User: The target is a phosphotyrosine protein phosphatase I domain-containing protein from Corynebacterium.

Target sequence: MNPDKPAVYFLCNSNCGKSQMAEALLRRRIGDAAEIRSAGVDPGERVNAEAAASVARAGADMSGAVPEPVDPAFAERARVVVVGSAVVEPILAESAVERWEIDEPSLRGIEGARRMDLIRDQIDARVAALAERLRR

Starting nanobody, numbered sequentially along the chain: EVQLVESGGGLVQPGGSLRLSCAASGGTIRNGIMGWFRQAPGKEREFVAAIDTSSGKTAYADSVKGRFTISADNSKNTAYLQMNSLKPEDTAVYYCAKDRYYRYGDWGQGTLVTVSS

Co-folded model of the target and the binder:
């Protein structure tokens, strides 16, 4: 019998921040209970250091992560969650994803470590709810 | 990396209006945050307005709320700042910027706005 392991795929624009945070935070909560990956629709070169520091303050780890483009094969079999406002079309249909609306503190003039912590807290609340839904 | 060029600055009387443009090339403004900042002589650069080009959500500094309107036209790869009811205190070099990787990393060279009698 193959393990019945759910697959979760977090997407954002660059895969430098929000989707990486979501991946790290979910992995901290449920470990190997799910196959967890993240990607960007327009990936950057490296993870954001302030984002990595922010999840580390919450006990999660994204320090070794590398931004990646969307893998369509994984997206077909995973629960796809878009973290924030990234436009996923035409790579994926909007109807095929769950979207987490994340308030952007930069629109209120909040930058730096506080920006990242406020984003992380919103994502972690959503991740906690997702972890509950993934339990058997 | 995106190249940004501001235009539309100039000399205007108090109470007047100007519309600033920020044309982008070498990349898209779609899926990002565009911001306007300004720097008066002898002062630090300060935030003016921002727009999330995918959702259309906007934010403004208190000093410009109700007078300035930020917008973006993704098809023209251009952001705008409509400045109404201008005051001498609005005199500054205005910069547009694009948030990239959670920091404003792409900046224009600025356009001067002078509000004077």
């Amino acid at each position: 019998m193959n393990p019945d392991k759910p697959a979760v795929y977090f997407l954002c624009n660059s895969n430098c921040g929000k989707s990486q945070m979501a991946e790290a935070l979910l992995r901290r909560r449920i470990g190997d209970a799910a196959e967890i990956r993240s990607a960007g629709v327009d990936p950057g070169e490296r993870v954001n250091a302030e984002a990595a520091a922010s999840v580390a303050r919450a006990g999660a780890d994204m320090s070794g992560a590398v931004p990646e483009p969307v893998d369509p094969a994984f997206a077909e079999r995973a629960r796809v969650v878009v973290v924030g406002s990234a436009v996923v079309e035409p790579i994926l249909a909007e109807s095929a994803v769950e979207r987490w609306e994340i308030d952007e503190p930069s629109l209120r003039g909040i930058e730096g470590a506080r920006r990242m912590d406020l984003i992380r807290d919103q994502i972690d609340a959503r991740v906690a709810a997702l972890a509950e839904r993934l339990r058997r | 990396e995106v190249q940004l060029v501001e235009s539309g600055g100039g000399l205007v009387q108090p109470g007047g209006s100007l519309r600033l443009s920020c044309a982008a090339s070498g990349g898209t403004i779609r899926n990002g945050i565009m911001g306007w900042f300004r720097q008066a002589p002898g002062k630090e650069r300060e935030f003016v307005a921002a727009i999330d080009t995918s959702s259309g959500k906007t934010a403004y500094a208190d000093s410009v709320k109700g007078r300035f309107t930020i917008s973006a036209d993704n098809s023209k790869n251009t952001a705008y700042l409509q400045m109404n009811s201008l005051k001498p205190e609005d005199t500054a070099v205005y910069y547009c910027a694009k948030d990239r990787y959670y920091r404003y990393g792409d900046w224009g060279q600025g356009t001067l706005v002078t509000v004077s009698s």

All structures here are computed, and so is every verdict on whether a change strengthens, weakens or maintains binding; nothing is measured.

The first step is I33F, in the binder's CDR1. What does it do?

Model: Ile33 rests against the target's Glu104. With phenylalanine there, predicted affinity decreases, and the starting design remains the running best. The variant cannot be placed reliably on the target, perhaps because a rigid ring fits poorly where the branched side chain sat.

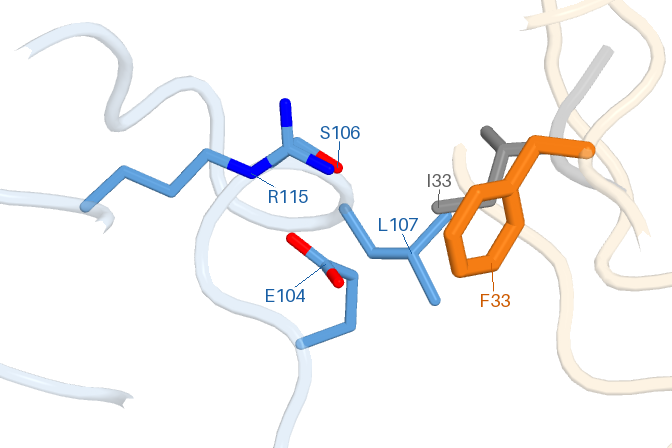
I33F near the target's Glu104, Ser106, Leu107 and Arg115, with the old side chain gray, the new one orange and target residues blue. Throughout, dashed lines are the polar contacts of just the one model drawn; the discussion ignores those that don't recur across predictions.

User: What about Y102K in CDR3?

Model: The binder's Tyr102 touches the target's Gly17, Lys18, Asn48, Arg115, Met116 and Ile119, and hydrogen-bonds with Lys18 and Arg115. Lysine scores below the running best. Its binding geometry is uncertain, but it probably loses the ring's broad contact while bringing positive charge into an already basic site.

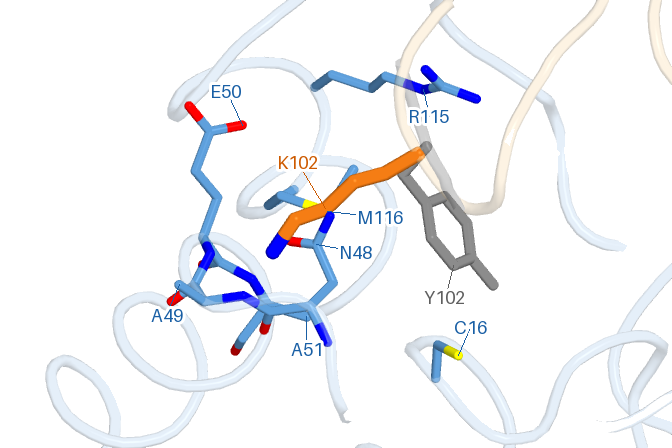
Y102K laid onto the earlier design's pose, with the target's Cys16, Asn48, Glu50, Arg115 and Met116.

User: And Y102L?

Model: This replaces the same tyrosine, lodged between the target's Lys18 and Met116. Predicted affinity decreases, and no dependable pose emerges. Leucine is hydrophobic but shorter and has no hydroxyl, so hydrophobicity alone seems insufficient here.

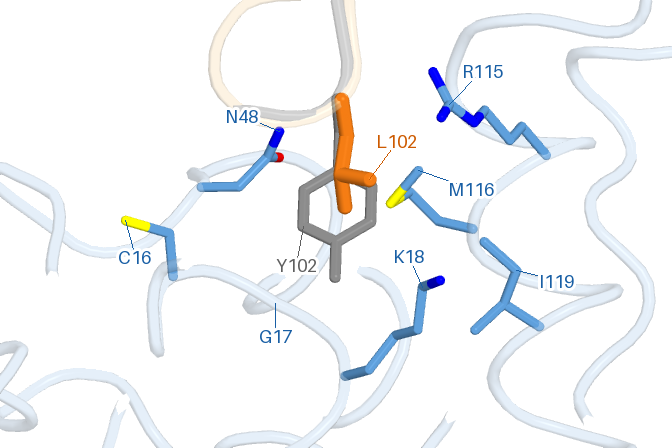
Y102L among the target's Gly17, Lys18, Asn48, Arg115, Met116 and Ile119.

User: How does I33S fare?

Model: The binder again gives up the isoleucine lying against the target's Glu104, and the variant scores below the running best. Its placement is unresolved. Serine could in principle hydrogen-bond to glutamate, but it likely leaves too much of isoleucine's space empty.

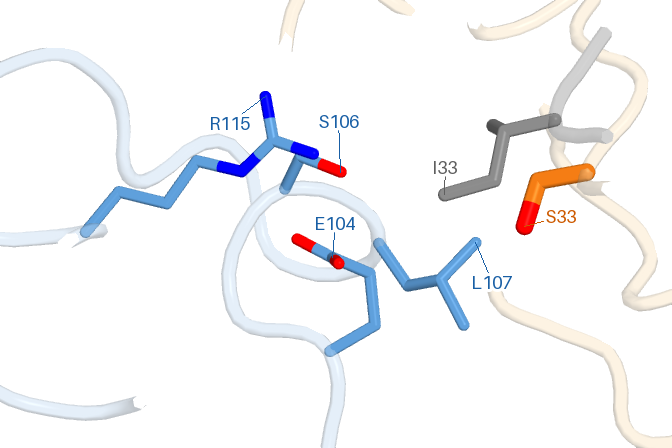
I33S beside the target's Glu104, Ser106, Leu107 and Arg115.

User: What happens with Y102W?

Model: Tyr102 holds its ring against the target's Gly17, Arg115 and Met116 and bonds to the backbone of Lys18. Tryptophan decreases predicted affinity, leaving no trustworthy model of the complex. It is still aromatic, but its wider ring system may not fit, and it lacks tyrosine's hydroxyl.

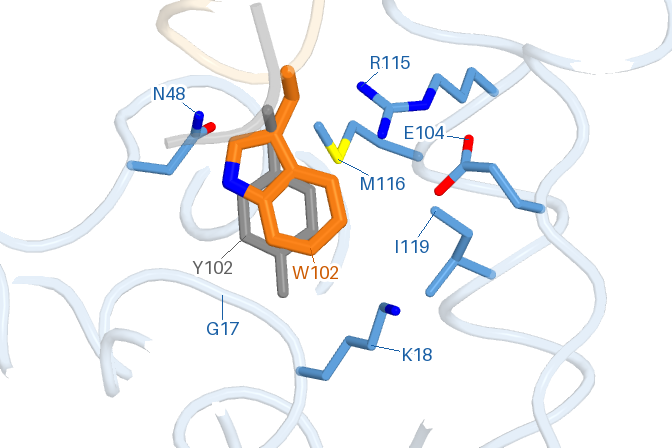
Y102W with the target's Gly17, Lys18, Asn48, Glu104, Arg115 and Met116.

User: In CDR2, what does D52T do?

Model: The binder's Asp52 makes a hydrogen bond to the target's Ser85. The threonine variant scores below the running best, and how it would dock is unclear. Threonine can hydrogen-bond too, so aspartate's reach or charge may be what matters.

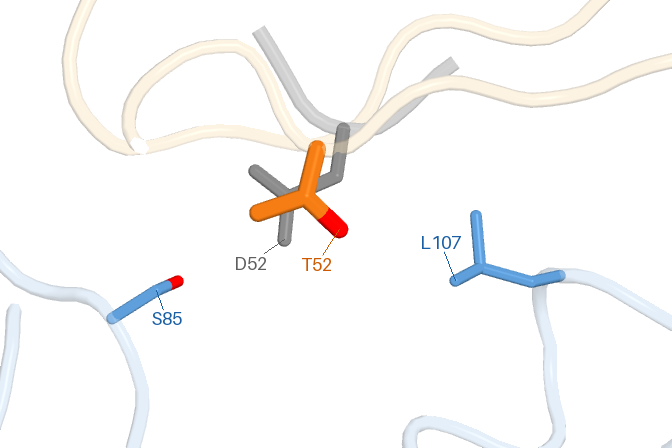
D52T near the target's Ser85 and Leu107.

User: And D52A?

Model: The same aspartate, partner to the target's Ser85, becomes alanine. Predicted affinity decreases. The model settles on no reliable arrangement, and a likely cause is that a methyl group cannot take over the hydrogen bond.

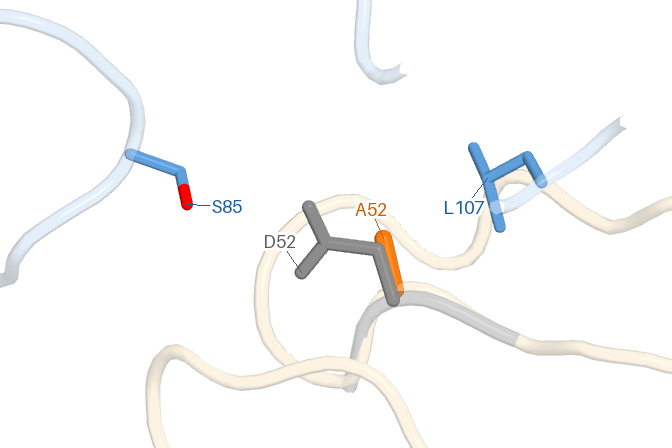
D52A with the target's Ser85 and Leu107.

User: What about D52L?

Model: Leucine replaces the carboxylate that bonds to the target's Ser85, and this design scores below the running best, without a credible pose. Leucine roughly shares aspartate's branched shape, which suggests that the position needs the polar chemistry as well.

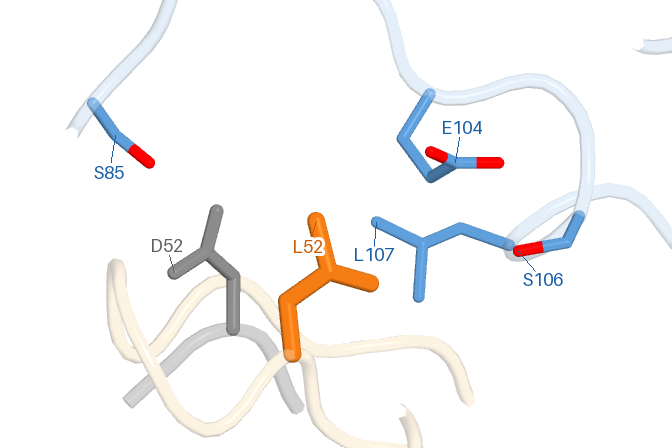
D52L beside the target's Ser85, Glu104, Ser106 and Leu107.

User: The next step is G32Y, in CDR1. What follows?

Model: The binder's Gly32 has no consistent contact with the target. With tyrosine, predicted affinity increases greatly, and this becomes the running best. Tyr32 hydrogen-bonds to the target's Asp42. Nearby, the binder's Arg30 now lies against the target's Val87 and bonds to the backbone of Glu89, and the binder's Asn31 meets the target's Ala86. Tyr102 loses its packing against the target's Lys18 but keeps the hydrogen bond. The new tyrosine probably bridges a gap that glycine left open, and replacing a flexible glycine may also steady the loop.

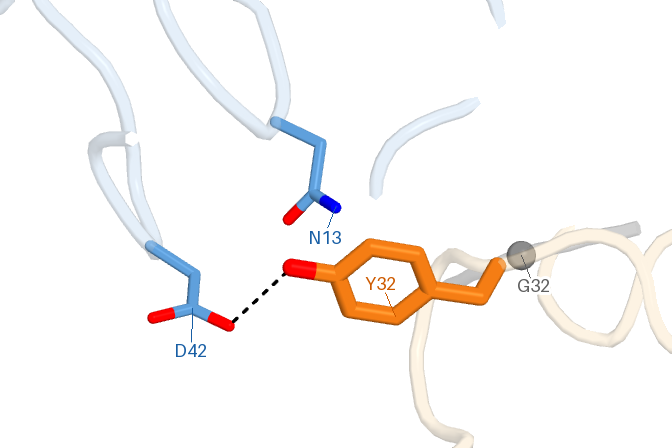
G32Y with the target's Asn13 and Asp42.

User: With Tyr32 in place, what does Y102T do?

Model: Tyr102 now contacts the target's Gly17, Asn48, Arg115 and Met116, with hydrogen bonds to Lys18 and Arg115. Threonine scores far below the running best, and its pose is unreliable. It has a hydroxyl, but on a much shorter side chain. Taken with lysine, leucine and tryptophan, this suggests that the site wants a flat ring with a hydroxyl at its far end.

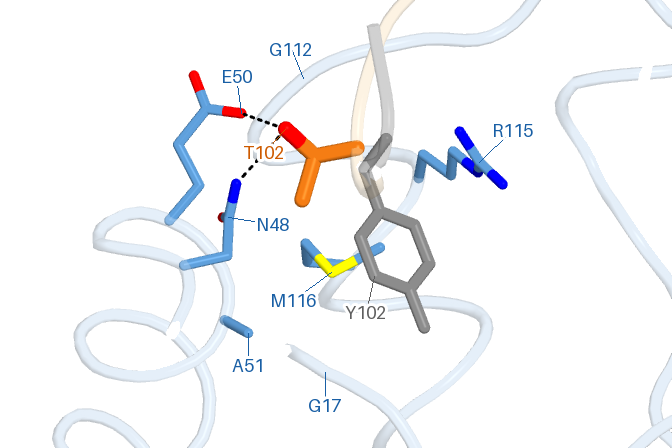
Y102T near the target's Gly17, Asn48, Glu50, Arg115 and Met116.

User: How about S55L in CDR2?

Model: The binder's Ser55 only grazes the target's Ser85. Predicted affinity decreases with leucine, so the serine stays. Leu55 sits more firmly against Ser85, and Tyr102 regains its packing with the target's Lys18, but the binder's Ser54 loses a hydrogen bond to Ser85. Added hydrophobic bulk may be a poor match for this small polar partner.

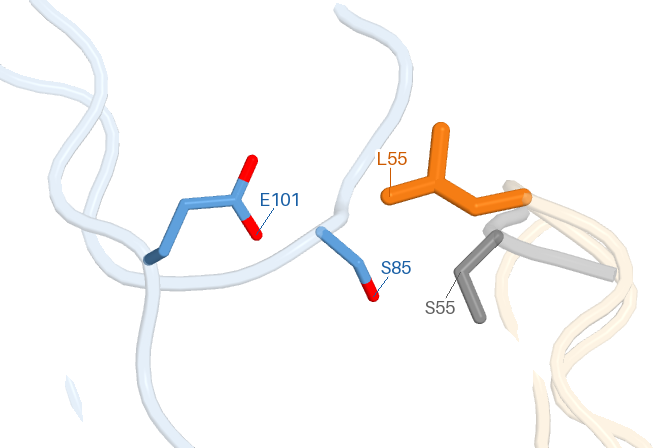
S55L with the target's Ser85 and Glu101.

User: And A59K?

Model: Ala59, also in the binder's CDR2, nestles against the target's Leu107. The lysine variant scores far below the running best and has no convincing placement. A long, charged side chain probably crowds a close hydrophobic contact that a methyl group suits.

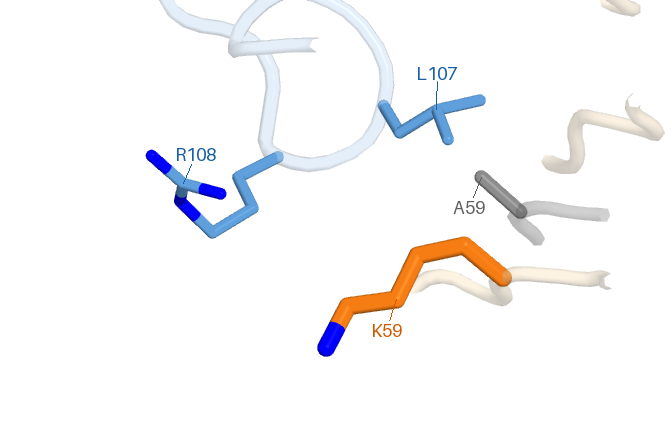
A59K beside the target's Leu107 and Arg108.

User: What does N31L do in CDR1?

Model: The binder's Asn31 touches the target's Asn13, Ala86 and Val87. Its backbone hydrogen-bonds to Asn13, and its side chain to the backbone of Val87. Leucine brings a large decrease in predicted affinity, and the complex can no longer be modelled with confidence. Although similar in size, leucine cannot make that side-chain bond, which may help hold CDR1 in place.

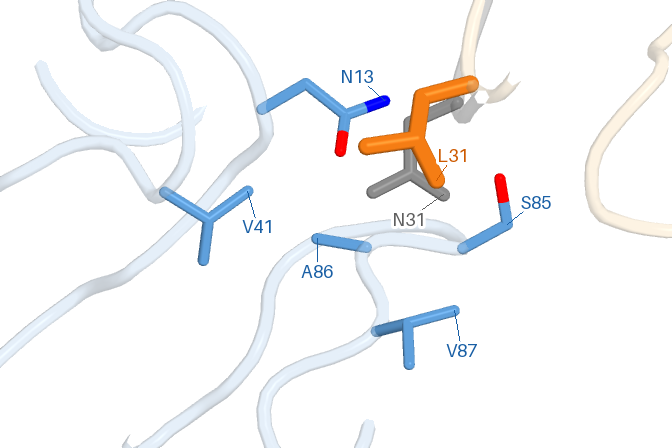
N31L among the target's Asn13, Val41, Ser85, Ala86 and Val87.

User: What about G105N in CDR3?

Model: The binder's Gly105 makes no lasting contact with the target. The asparagine variant scores above the running best and takes its place. Asn105 makes no steady contact either. Elsewhere, Tyr102 lies against the target's Lys18 again, and the binder's Asp99 comes close to the target's Glu111, a pairing of like charges. These contacts do not readily explain the gain, which could come indirectly from the shape of CDR3.

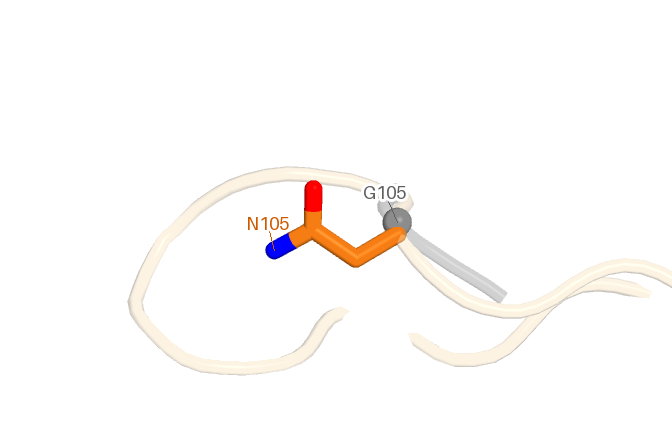
G105N, with no target residue close enough to be drawn.

User: Building on Tyr32 and Asn105, how does Y101N fare?

Model: The binder's Tyr101 lies against the target's Ser14, Cys16 and Gly44, and its backbone hydrogen-bonds to Asn48. Predicted affinity increases, making this the new running best. Asn101 keeps the Cys16 contact and the backbone bond. It leaves Ser14 and Gly44, but settles against the target's Asn48 and adds hydrogen bonds to that residue and to the backbone of Arg46. A compact amide, able to both donate and accept hydrogen bonds, seems to suit these polar loops better than a large ring.

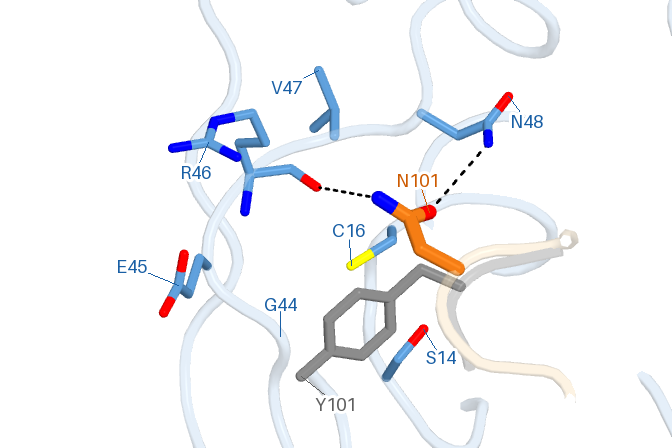
Y101N with the target's Ser14, Cys16, Gly44, Arg46 and Asn48.

User: What happens with D99G?

Model: Asp99, in the binder's CDR3, forms a salt bridge with the target's Arg115 while sitting near Glu111. Glycine scores far below the running best, and the binding mode becomes uncertain. Losing the salt bridge probably outweighs any relief from the like charge, and glycine may also loosen the loop.

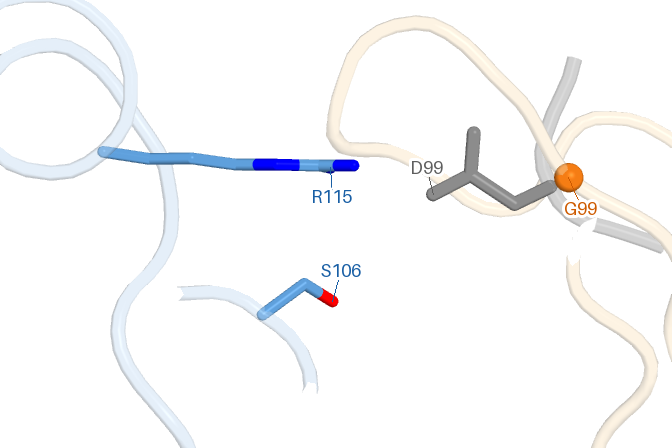
D99G laid onto the earlier design's pose, with the target's Ser106 and Arg115.

User: And I33N?

Model: Ile33 still rests against the target's Glu104. With asparagine, predicted affinity decreases sharply. Asn33 only brushes the target's Glu104, Ser106 and Arg115. The binder's Ser54 also loses its bond to the target's Ser85, and Asp99 is no longer close to the target's Glu111. Since phenylalanine and serine also score below isoleucine, this spot appears to need a medium-sized, branched hydrophobic side chain, despite its polar neighbors.

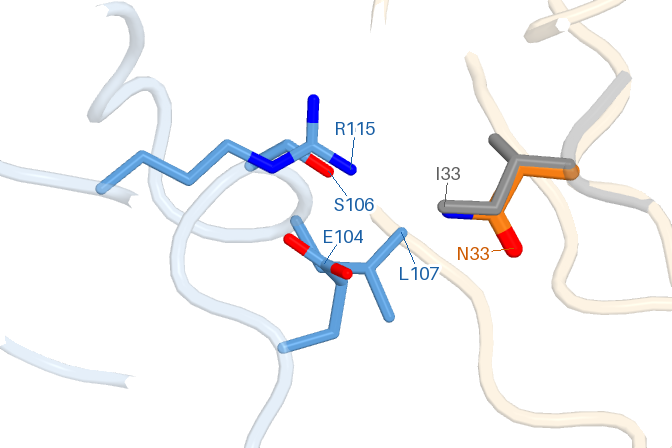
I33N near the target's Glu104, Ser106, Leu107 and Arg115.

User: What does S55L do now that Asn101 and Asn105 are present?

Model: The binder's Ser55 still makes only glancing contact with the target's Ser85. Leucine again scores below the running best and is not kept. It presses more closely on Ser85, this time with no contact lost elsewhere, so the Ser54 bond lost earlier cannot be the whole explanation. The contacts leave the cause open, though leucine may simply be too hydrophobic for this spot.

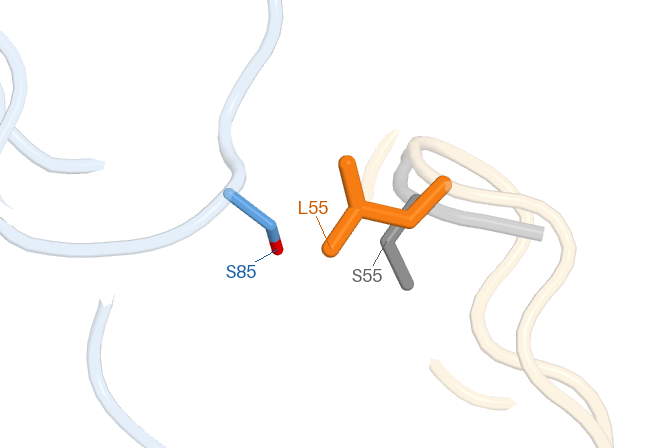
S55L beside the target's Ser85.

User: Which design is best overall?

Model: The one carrying G32Y, Y101N and G105N. It scores far above the starting design in predicted affinity, and its interface is modelled with confidence.

Final sequence: EVQLVESGGGLVQPGGSLRLSCAASGGTIRNYIMGWFRQAPGKEREFVAAIDTSSGKTAYADSVKGRFTISADNSKNTAYLQMNSLKPEDTAVYYCAKDRNYRYNDWGQGTLVTVSS

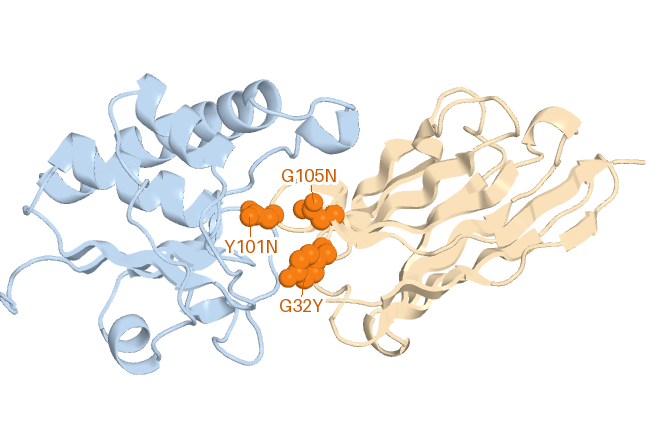
The final complex, with the target pale blue, the binder pale orange and the side chains that differ from the start as orange spheres.

User: What does this target want from a binder?

Model: In CDR1, the predictions favor tyrosine at 32, which gives the largest gain, bonding to the target's Asp42 and, in the final design, touching Asn13. They also favor an amide at 31 for the backbone of the target's Val87, and isoleucine at 33 against its Glu104.

In CDR2, they favor aspartate at 52 for hydrogen bonding to the target's Ser85, and a small nonpolar side chain at 59 against its Leu107.

In CDR3, they favor aspartate at 99 to pair with the target's Arg115, a compact amide at 101 for its Arg46 backbone and Asn48, and tyrosine at 102 to span Gly17, Lys18, Arg115 and Met116. Asparagine at 105 is preferred to glycine, apparently indirectly. The binder's Arg30, Ser54 and Arg103 also contribute contacts, the last a salt bridge to the target's Glu50, but their importance is untested.

The predictions argue against replacing Tyr102, even with another aromatic residue, and against removing the carboxylates at 52 and 99. They likewise disfavor leucine at 31 or 55, a long charged side chain at 59, and a bulkier or polar one at 33.